Case Study: An Antibody Fv Against a Leucine-Rich Repeat Domain from Citrus unshiu

Target, a leucine-rich repeat-containing N-terminal plant-type domain-containing protein from Citrus unshiu (possibly one domain of it): MSSILDIRLTNNRLSGELPKNICNYLPYLKALFLDKNMLHGKIPSALSKCKQLQQLNLQFNNLSGAIPKEIGNLTMLKGIYLEYNKLHSEIPHEIANLRI

Starting Fv, VH and VL, each chain numbered sequentially from its own first residue: VH: QVQLQESGPGLVKPSETLSLTCTVSGGSISSSNYLWGWIRQPPGKGLEWIGSILDPEHTYYNPSLKSRVTISVDTSKNQFSLKMNSMTAADTAVYYCARADLTYDVIISVGPSPSFGYWGQGTLVTVSS VL: QSALTQPPSVSGAPGQRVAISCTGSSANSGYIFYAHWYQQLPRTAPKLLIYGNDKRPSGVPDRFSGSQSGTSASLVITGLQPEDEADYFCQSGDSKLNAEVFGTGTKVTVL

Predicted starting complex, target first:
């Protein structure tokens, strides 16, 4: 069983896609920093399974597609940073509602 | 404390390449923690963003200028630079370098744009024969 | 070719309130979600005045305030002073193009 709370791989020249099943392996993850890399593909909706997640930083990558509305289910989120990718610019209202 | 200073030629002939350098003092360019930008302003007109660089792998350009603009960083000299090819009279402007912080005081944020908190004094570049 | 539209000019007497709007255009593939404001005195570089819609950097008087609603942002100057006569620019970003976008600019005149 993994008790990992934080993944911080900022600026590590990582390529490839976000693993769709990361929350199955790291169920207690509170922070995921993968910013300033070369990741591509879509943000997996399955990230909503990391129910303890408080910080999600994916800035400065090549991620594409829509921001999944299921990310709005992460009610413990305190920070989400997605700029400087190739995402659709519209923010789902489910995510905008987390700003309270 | 952080200061930025533009340097380069004030006069460029049509069709030639502009080369400008921004020297940073009182702070360091290293570690990919800031966006370093170039912004221009034609005389009597508004501001136009040219491009910004985080590091060599993360460089962003105004789509209307992208085909002729290159921005680069030299961390050993604490400098970043602008090259703009194929200059025309429409490119006559004051050119500013600037630093933007990547962090906002926002608890839940999805896609905040950077704000440019530090600017150079600007350098006038005239395109004339 | 993205733009943020501002009125070309506004004016007020000393002590009065002026407001400057900043409205996203259809050429901007997003809507204004966060806006920043810059003051530019004659023959000087722009100075960051408001960031993140409503936050003031250290040293900016509280008579400058900002707000945002939908695709529009607003800068308000209360207690207008002669030194506030300047050009004011809003700025936001286009997340789809990874581009920064400045507004068309507003000249504030103090009567």
């Amino acid at each position: 069983m993994s008790s990992i709370l934080d993944i911080r791989l900022t600026n590590n020249r990582l390529s490839g896609e976000l693993p769709k099943n990361i929350c199955n392996y790291l169920p207690y993850l509170k922070a995921l920093f993968l910013d300033k890399n070369m990741l591509h593909g879509k943000i997996p909706s399955a990230l909503s399974k990391c129910k303890q997640l408080q910080q999600l930083n994916l800035q400065f990558n090549n991620l594409s597609g829509a921001i999944p509305k299921e990310i709005g289910n992460l009610t413990m989120l305190k920070g989400i940073y997605l700029e400087y990718n190739k995402l659709h610019s519209e923010i789902p209202h489910e995510i905008a509602n987390l700003r309270i | 404390q952080v200061q930025l200073q533009e340097s380069g030629p004030g006069l460029v002939k049509p069709s030639e390449t502009l080369s400008l350098t921004c020297t940073v003092s009182g702070g360091s360019i290293s570690s990919s923690n800031y966006l370093w930008g170039w912004i221009r302003q034609p005389p009597g007109k508004g501001l136009e963003w040219i491009g910004s660089i985080l590091d060599p792998e993360h460089t962003y350009y105004n789509p209307s200028l992208k085909s002729r603009v290159t921005i680069s960083v030299d961390t050993s000299k604490n400098q970043f630079s602008l090259k703009m090819n194929s200059m025309t009279a429409a490119d006559t402007a004051v050119y500013y370098c600037a630093r933007a912080d990547l962090t906002y005081d926002v608890i839940i944020s999805v896609g905040p744009s950077p704000s440019f908190g530090y600017w150079g004094q600007g350098t006038l570049v005239t395109v004339s024969s | 070719q993205s733009a943020l539209t501002q009125p070309p000019s506004v004016s007020g007497a000393p002590g009065q309130r002026v407001a400057i709007s900043c409205t996203g255009s259809s050429a901007n593939s997003g809507y204004i979600f966060y806006a920043h404001w810059y003051q530019q005195l004659p023959r000087t570089a722009p100075k960051l005045l408001i960031y993140g819609n409503d936050k003031r950097p250290s040293g900016v008087p509280d008579r400058f305030s900002g707000s945002q609603s939908g695709t529009s942002a607003s800068l308000v100057i209360t207690g207008l002073q002669p030194e506030d006569e300047a050009d004011y620019f809003c700025q936001s970003g286009d997340s789809k193009l990874n581009a920064e976008v400045f507004g068309t600019g507003t000249k504030v005149t103090v009567l």

Every structure here was modelled, and whether a replacement raised, lowered or preserved binding was judged by computation, not by experiment.

1. The first trial made three replacements in the starting design, which served as the first running best: E57Y and H58R in CDR-H2 and S109D in CDR-H3, all in VH. Versus the running best, the triple variant was predicted to bind worse, so it was set aside. His58 had packed on the target's Lys36, Asn37 and Phe60 and hydrogen-bonded to the backbone of Asn37 and Phe60. Arg58 kept Lys36 and reached Asn11, but lost Phe60. Tyr57 gained a hydrogen bond to the target's Arg13, while Asp109 made only slight contact with Ile80. The lost hold on Phe60 may have mattered most, though the three changes cannot be separated.

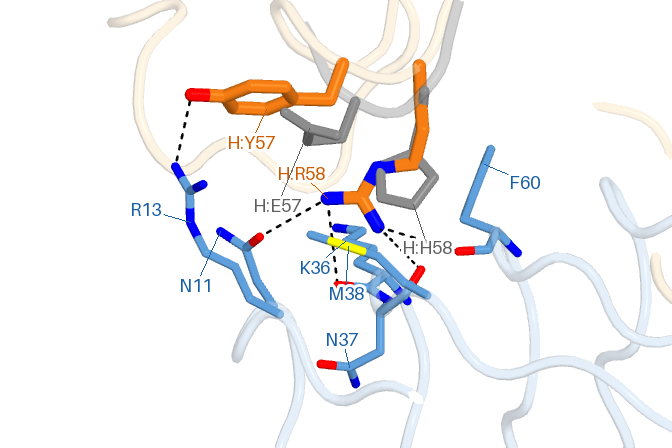
VH replacements H58R and E57Y, with old side chains in gray, new ones in orange, and the target's Asn11, Arg13, Lys36, Asn37, Met38 and Phe60 in blue. These views use one predicted model apiece and draw its polar contacts as dashes; the discussion ignores those that don't recur across predictions.

2. The second trial made one replacement, S109R in CDR-H3 of VH. Relative to the running best, predicted binding persisted about unchanged, and the starting design was retained. Ser109 had only grazed the target's Ile80 and Tyr81. Arg109 packed on Tyr81 and Glu83, formed a salt bridge with Glu83, and shared backbone hydrogen bonds with Ile80 and Leu82. Opposite charges suit each other here, yet the added contacts brought no clear predicted gain, and the model does not show why.

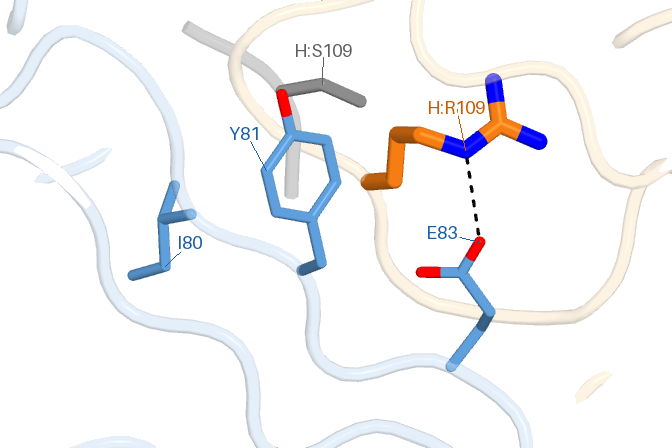
VH replacement S109R beside the target's Ile80, Tyr81 and Glu83.

3. The third trial combined I107P and V110I in CDR-H3 of VH with S95Y in CDR-L3 of VL. In this variant, the modelled bond with the target was stronger than in the running best, and all three replacements were carried forward. VL Ser95 had merely brushed the target's Ser89; Tyr95 packed on Ile67, Leu87 and Ile91 and hydrogen-bonded to the backbone of Ser89. VH Pro107 packed on Ile100 and shared a backbone hydrogen bond with Ile80, where Ile107 had made only slight contact. Ile110 still packed on Ile91, as Val110 had. The larger aromatic surface of Tyr95 against greasy target residues is a plausible contributor, but the trial does not isolate it.

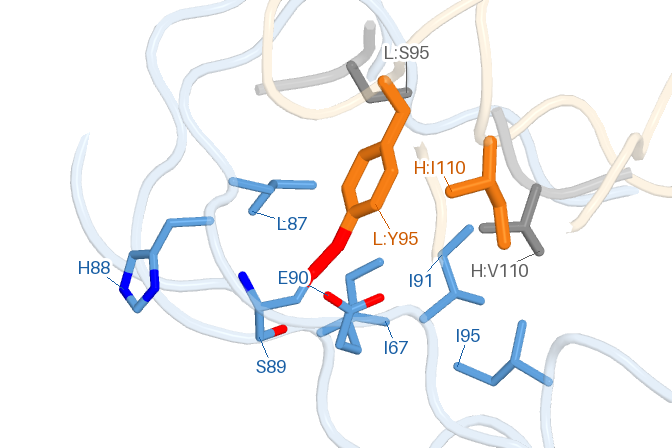
Replacements V110I in VH and S95Y in VL, near the target's Ile67, Leu87, Ser89 and Ile91.

4. The fourth trial paired L35G in CDR-H1 of VH with E100D in CDR-L3 of VL. With both in place, the binder was predicted to underperform the running best, and neither was kept. VH Leu35 had packed on the target's Phe60 and Tyr84, whereas Gly35, having no side chain, held no steady contact. VL Glu100 had hydrogen-bonded to Tyr84; the shorter Asp100 hardly reached it. His58 also lost its hydrogen bond to the backbone of Asn37. Loss of the nonpolar leucine side chain may explain much of the decline, but the share due to E100D is unknown.

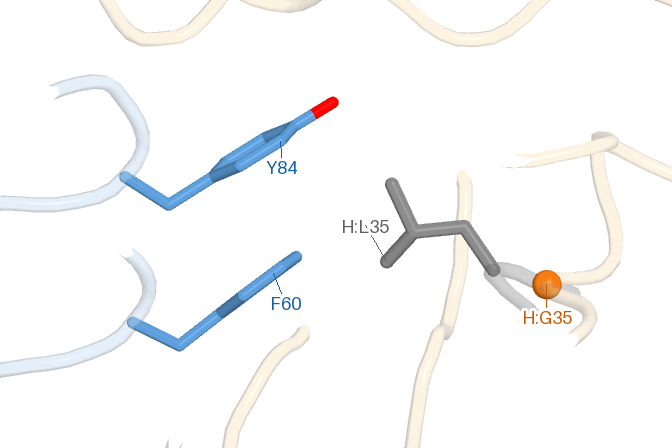
VH replacement L35G at the target's Phe60 and Tyr84.

5. The fifth trial placed T103V and S113K together in CDR-H3 of VH. Versus the running best, the pair was predicted to bind about equally well, and the running best stayed as it was. Thr103 had only a glancing contact with the target's Tyr81, and Val103 had none that lasted. Ser113 had no steady partner, and Lys113 came only lightly against Glu83. Both positions appear to lie at the margin of the interface, which would fit the small effect.

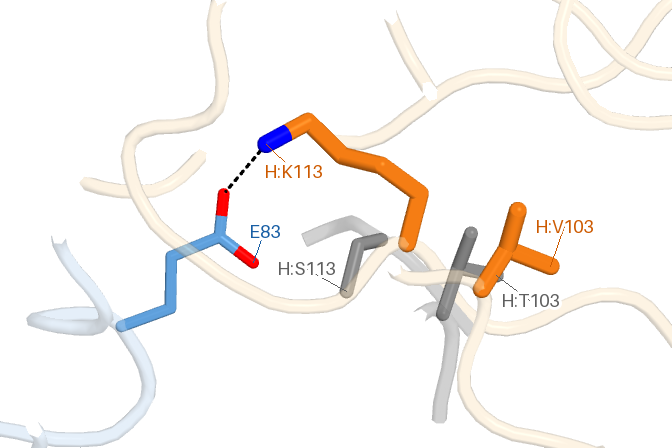
VH replacements S113K and T103V, with the target's Glu83.

6. The sixth trial changed one residue, P114S, near the end of CDR-H3 in VH. Relative to the running best, predicted binding improved, and Ser114 was carried forward. Pro114 had packed on the target's Tyr84; Ser114 hydrogen-bonded to it instead. A few contacts elsewhere were lost, including that of VL Phe33 with Ile91. The small polar side chain may suit the tyrosine's hydroxyl-bearing side chain better than proline, which has no polar group to offer it.

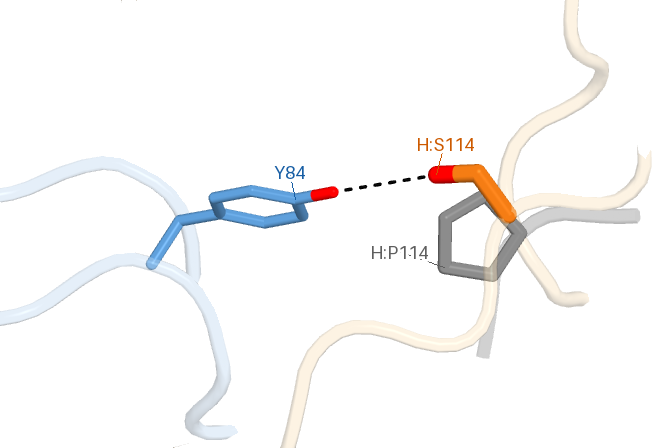
VH replacement P114S beside the target's Tyr84.

7. The seventh trial made the single replacement L102F in CDR-H3 of VH. In this variant, the modelled bond with the target was about as strong as in the running best, so Leu102 remained. Leu102 had packed on the target's Phe60. Phe102 kept that contact and spread onto Lys36 and Gln59. Both side chains are nonpolar and suit Phe60; the wider reach of the aromatic ring apparently added little.

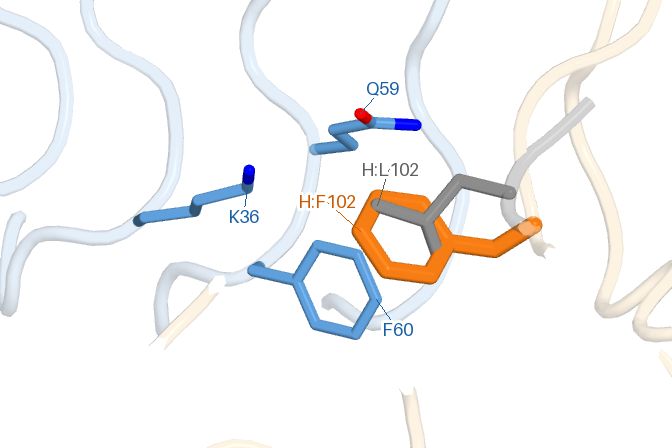
VH replacement L102F near the target's Lys36, Gln59 and Phe60.

8. The eighth trial made the single replacement L54W in CDR-H2 of VH. With Trp54 in place, the binder was predicted to underperform the running best by a large margin, and Leu54 was retained. Leu54 had packed on the target's Lys36 and Phe60; Trp54 kept Lys36, touched Asn11 and lost Phe60. Elsewhere, the backbone hydrogen bond from VH Ser32 to Lys36, the Ser114 bond to Tyr84 and a salt bridge from VL Lys96 to Glu90 all disappeared. The bulk of tryptophan may have been too great for this site, disturbing its neighbors.

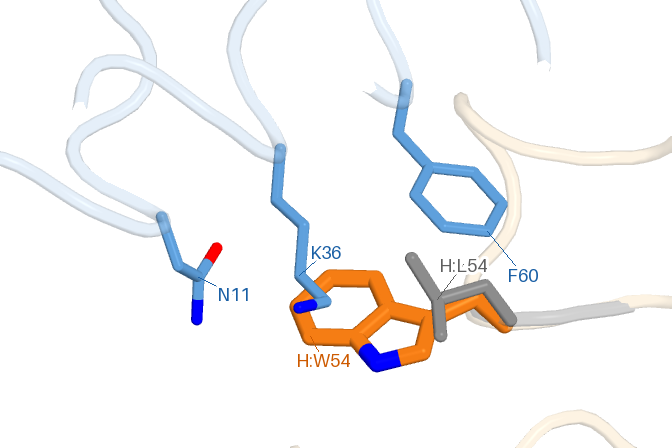
VH replacement L54W with the target's Asn11, Lys36 and Phe60.

9. The ninth trial made the single replacement N98G in CDR-L3 of VL. Versus the running best, this variant was predicted to bind far worse, and Asn98 stayed. Asn98 had packed on the target's Tyr84 while its side chain hydrogen-bonded to the backbone of Asn85. Gly98 made no steady contact. With no side chain, glycine could supply neither interaction, which probably accounts for much of the loss.

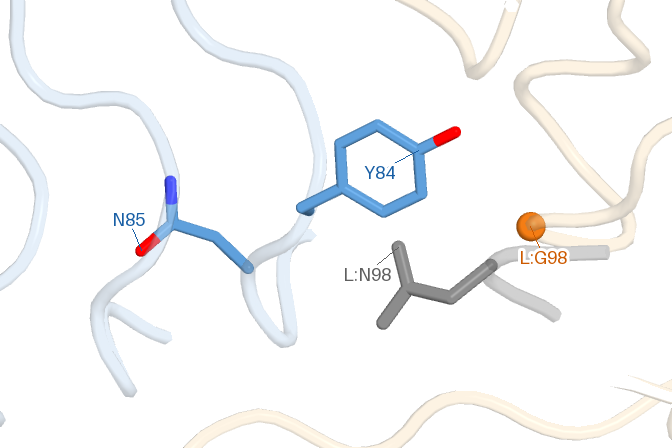
VL replacement N98G at the target's Tyr84 and Asn85.

10. The tenth trial made the single replacement I110N in CDR-H3 of VH. Relative to the running best, predicted binding deteriorated sharply, and Ile110 was retained. Ile110 had packed on the target's Ile91 and shared a backbone hydrogen bond with Glu83; Asn110 held neither. Neighboring contacts went too, among them the backbone hydrogen bond between Ser109 and Ile80. A polar side chain is a poor partner for the nonpolar Ile91, a likely reason for the decline.

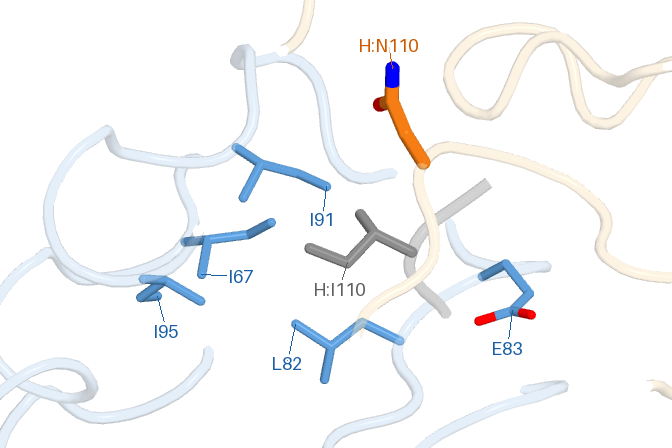
VH replacement I110N around the target's Leu82, Glu83 and Ile91.

11. The eleventh trial made the single replacement P112G in CDR-H3 of VH. In this variant, the modelled bond with the target was about as strong as in the running best, and Pro112 was left in place. Pro112 had packed on the target's Tyr84. Gly112 gave that up, but its backbone hydrogen-bonded to Glu83, as did that of Ser113, while Ile110 lost its own backbone bond to the same residue. These gains and losses may roughly cancel.

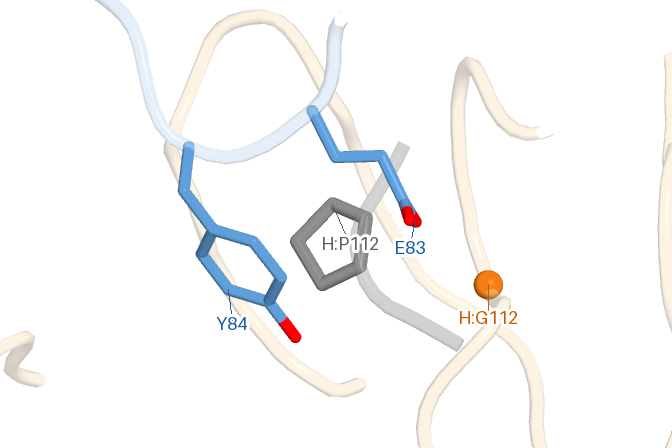
VH replacement P112G near the target's Glu83 and Tyr84.

12. The twelfth trial returned to CDR-H2 of VH with the single replacement H58Q. With Gln58 in place, the binder was predicted to underperform the running best, and His58 was kept. His58 had packed on the target's Lys36, Asn37 and Phe60 and hydrogen-bonded to the backbone of Asn37 and Phe60. Gln58 only skimmed all three. Although glutamine is also polar, it lacks the aromatic ring and did not recover the hydrogen bonds in the model, which may explain the weaker result.

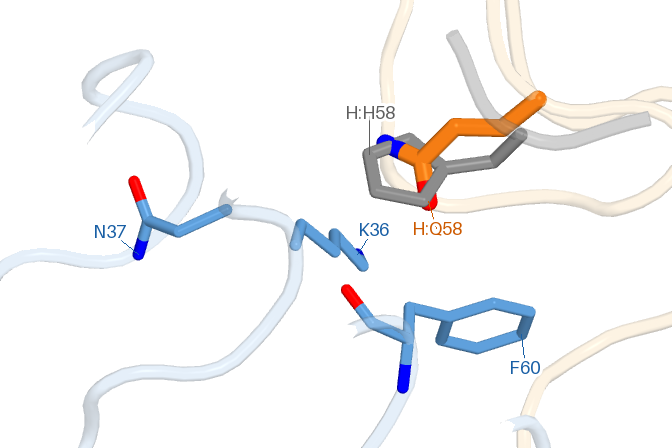
VH replacement H58Q with the target's Lys36, Asn37 and Phe60.

13. The thirteenth trial combined S109R in CDR-H3 of VH, now on a changed background, with Y34I in CDR-L1 of VL. Versus the running best, the pair was predicted to bind better, and both replacements were carried forward. Ser109 had by now hydrogen-bonded to the target's Glu83 and packed on Tyr81; Arg109 packed on both and formed a salt bridge with Glu83. Backbone hydrogen bonds with Ile80 and Leu82 remained. VL residue 34 had no steady target contact before or after. The opposite charges of Arg109 and Glu83 may have helped, but any indirect part played by Y34I cannot be excluded.

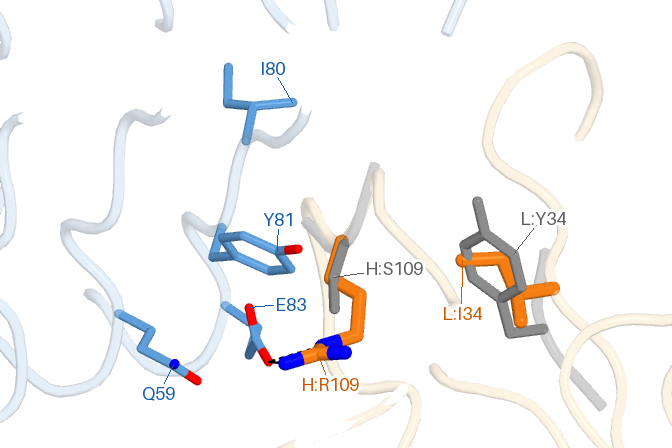
Replacements S109R in VH and Y34I in VL, with the target's Ile80, Tyr81 and Glu83.

14. The fourteenth trial paired H58F in CDR-H2 of VH with Y31R in CDR-L1 of VL. Relative to the running best, predicted binding deteriorated, and neither was adopted. Phe58 still packed on the target's Lys36 and Phe60, as His58 had, but lost the hydrogen bonds to the backbone of Asn37 and Phe60. VL Tyr31 had packed on Ala96, which Arg31 scarcely met. Phenylalanine's ring has no polar group to replace those hydrogen bonds, a plausible reason, although Y31R may have contributed.

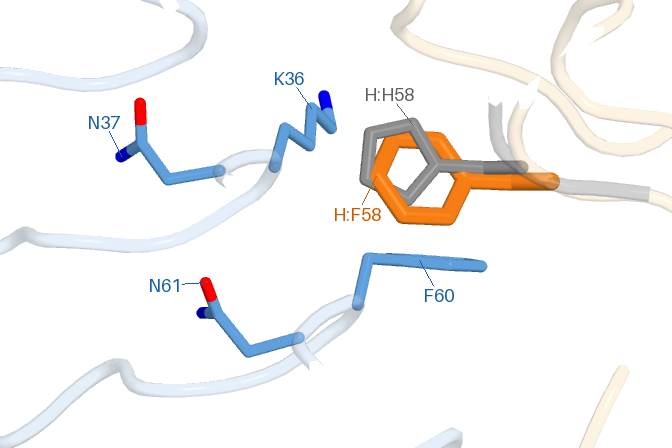
VH replacement H58F at the target's Lys36, Asn37 and Phe60.

15. The fifteenth trial made three replacements in VH: L35P in CDR-H1, H58F in CDR-H2 and R109I in CDR-H3. In this variant, the modelled bond with the target was weaker than in the running best, and all three were dropped. Pro35 lost Leu35's contacts with the target's Phe60 and Tyr84, and Phe58 again lacked histidine's hydrogen bonds. Ile109 kept the packing on Tyr81 and Glu83 and the backbone bonds, but, being uncharged, not the salt bridge with Glu83. Any of these losses could have contributed.

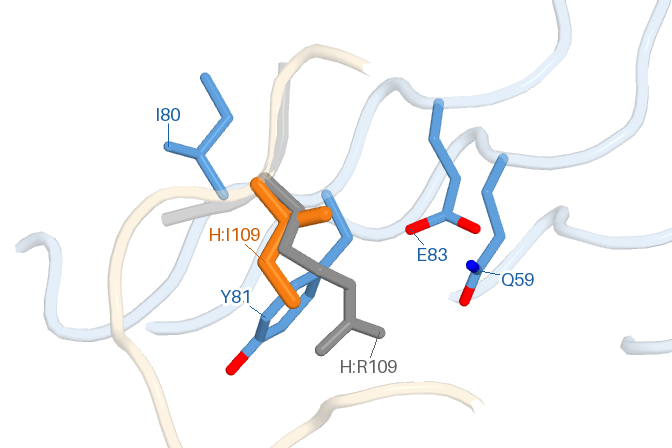
VH replacement R109I beside the target's Ile80, Tyr81 and Glu83.

16. The sixteenth trial joined L102Q in CDR-H3 of VH with Y31E in CDR-L1 of VL. With both in place, the binder was predicted to match the running best approximately, and the running best was left unchanged. Leu102 had packed on the target's Phe60; Gln102 instead hydrogen-bonded to Gln59, a reasonable pairing of polar side chains. VL Tyr31 had packed on Ala96, and Glu31 held no steady contact. The pair's effects may be small or may offset each other.

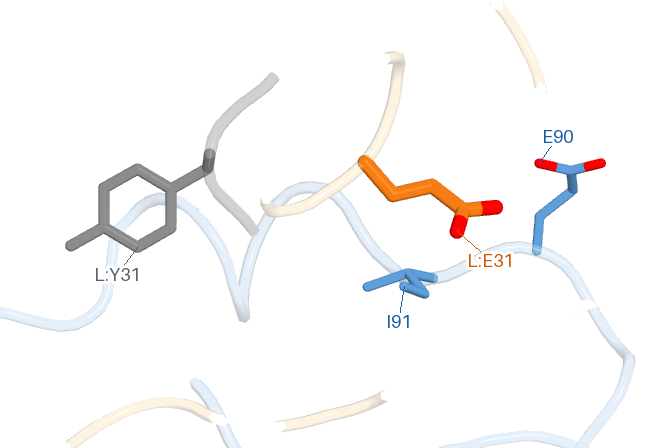
VL replacement Y31E near the target's Glu90 and Ile91, with the old binder laid onto the new pose.

The overall best was the design from trial 13, predicted to bind far better than the starting Fv. It carries I107P, V110I, P114S and S109R in VH, and S95Y and Y34I in VL: VH: QVQLQESGPGLVKPSETLSLTCTVSGGSISSSNYLWGWIRQPPGKGLEWIGSILDPEHTYYNPSLKSRVTISVDTSKNQFSLKMNSMTAADTAVYYCARADLTYDVPIRIGPSSSFGYWGQGTLVTVSS VL: QSALTQPPSVSGAPGQRVAISCTGSSANSGYIFIAHWYQQLPRTAPKLLIYGNDKRPSGVPDRFSGSQSGTSASLVITGLQPEDEADYFCQSGDYKLNAEVFGTGTKVTVL

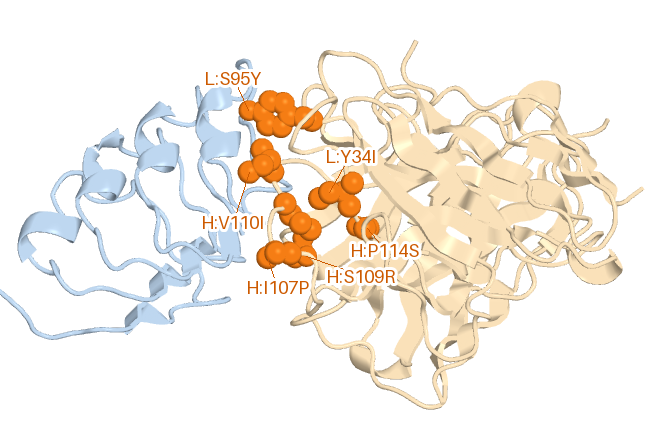
The whole final complex, with the target in pale blue, the binder in pale orange, and side chains that differ from the start as orange spheres.

What this target wants from a binder, as far as the predictions show, is a nonpolar core framed by well-placed polar contacts. They favor isoleucine at VH 110, against the target's Ile91, and disfavor asparagine there. They favor leucine at VH 54, near Lys36 and Phe60, over bulky tryptophan. Leucine at VH 35 also looks valuable, though glycine and proline were tried there only alongside other changes.

At VH 58, histidine combines ring packing with hydrogen bonds to the target's backbone; arginine, glutamine and phenylalanine each accompanied weaker predictions, but only glutamine was tested alone. VL 98 needs a side chain that can serve Tyr84 and the backbone of Asn85, as asparagine does and glycine cannot. Serine at VH 114 is favored over proline beside Tyr84.

Tyrosine at VL 95 and arginine at VH 109 suit their surroundings, but their gains came in combinations, and S109R alone had earlier made little difference. VH 102 and 112 seem more tolerant. The predictions therefore advise against stripping side chains from the core, placing polar groups against Ile91, or adding bulk at VH 54.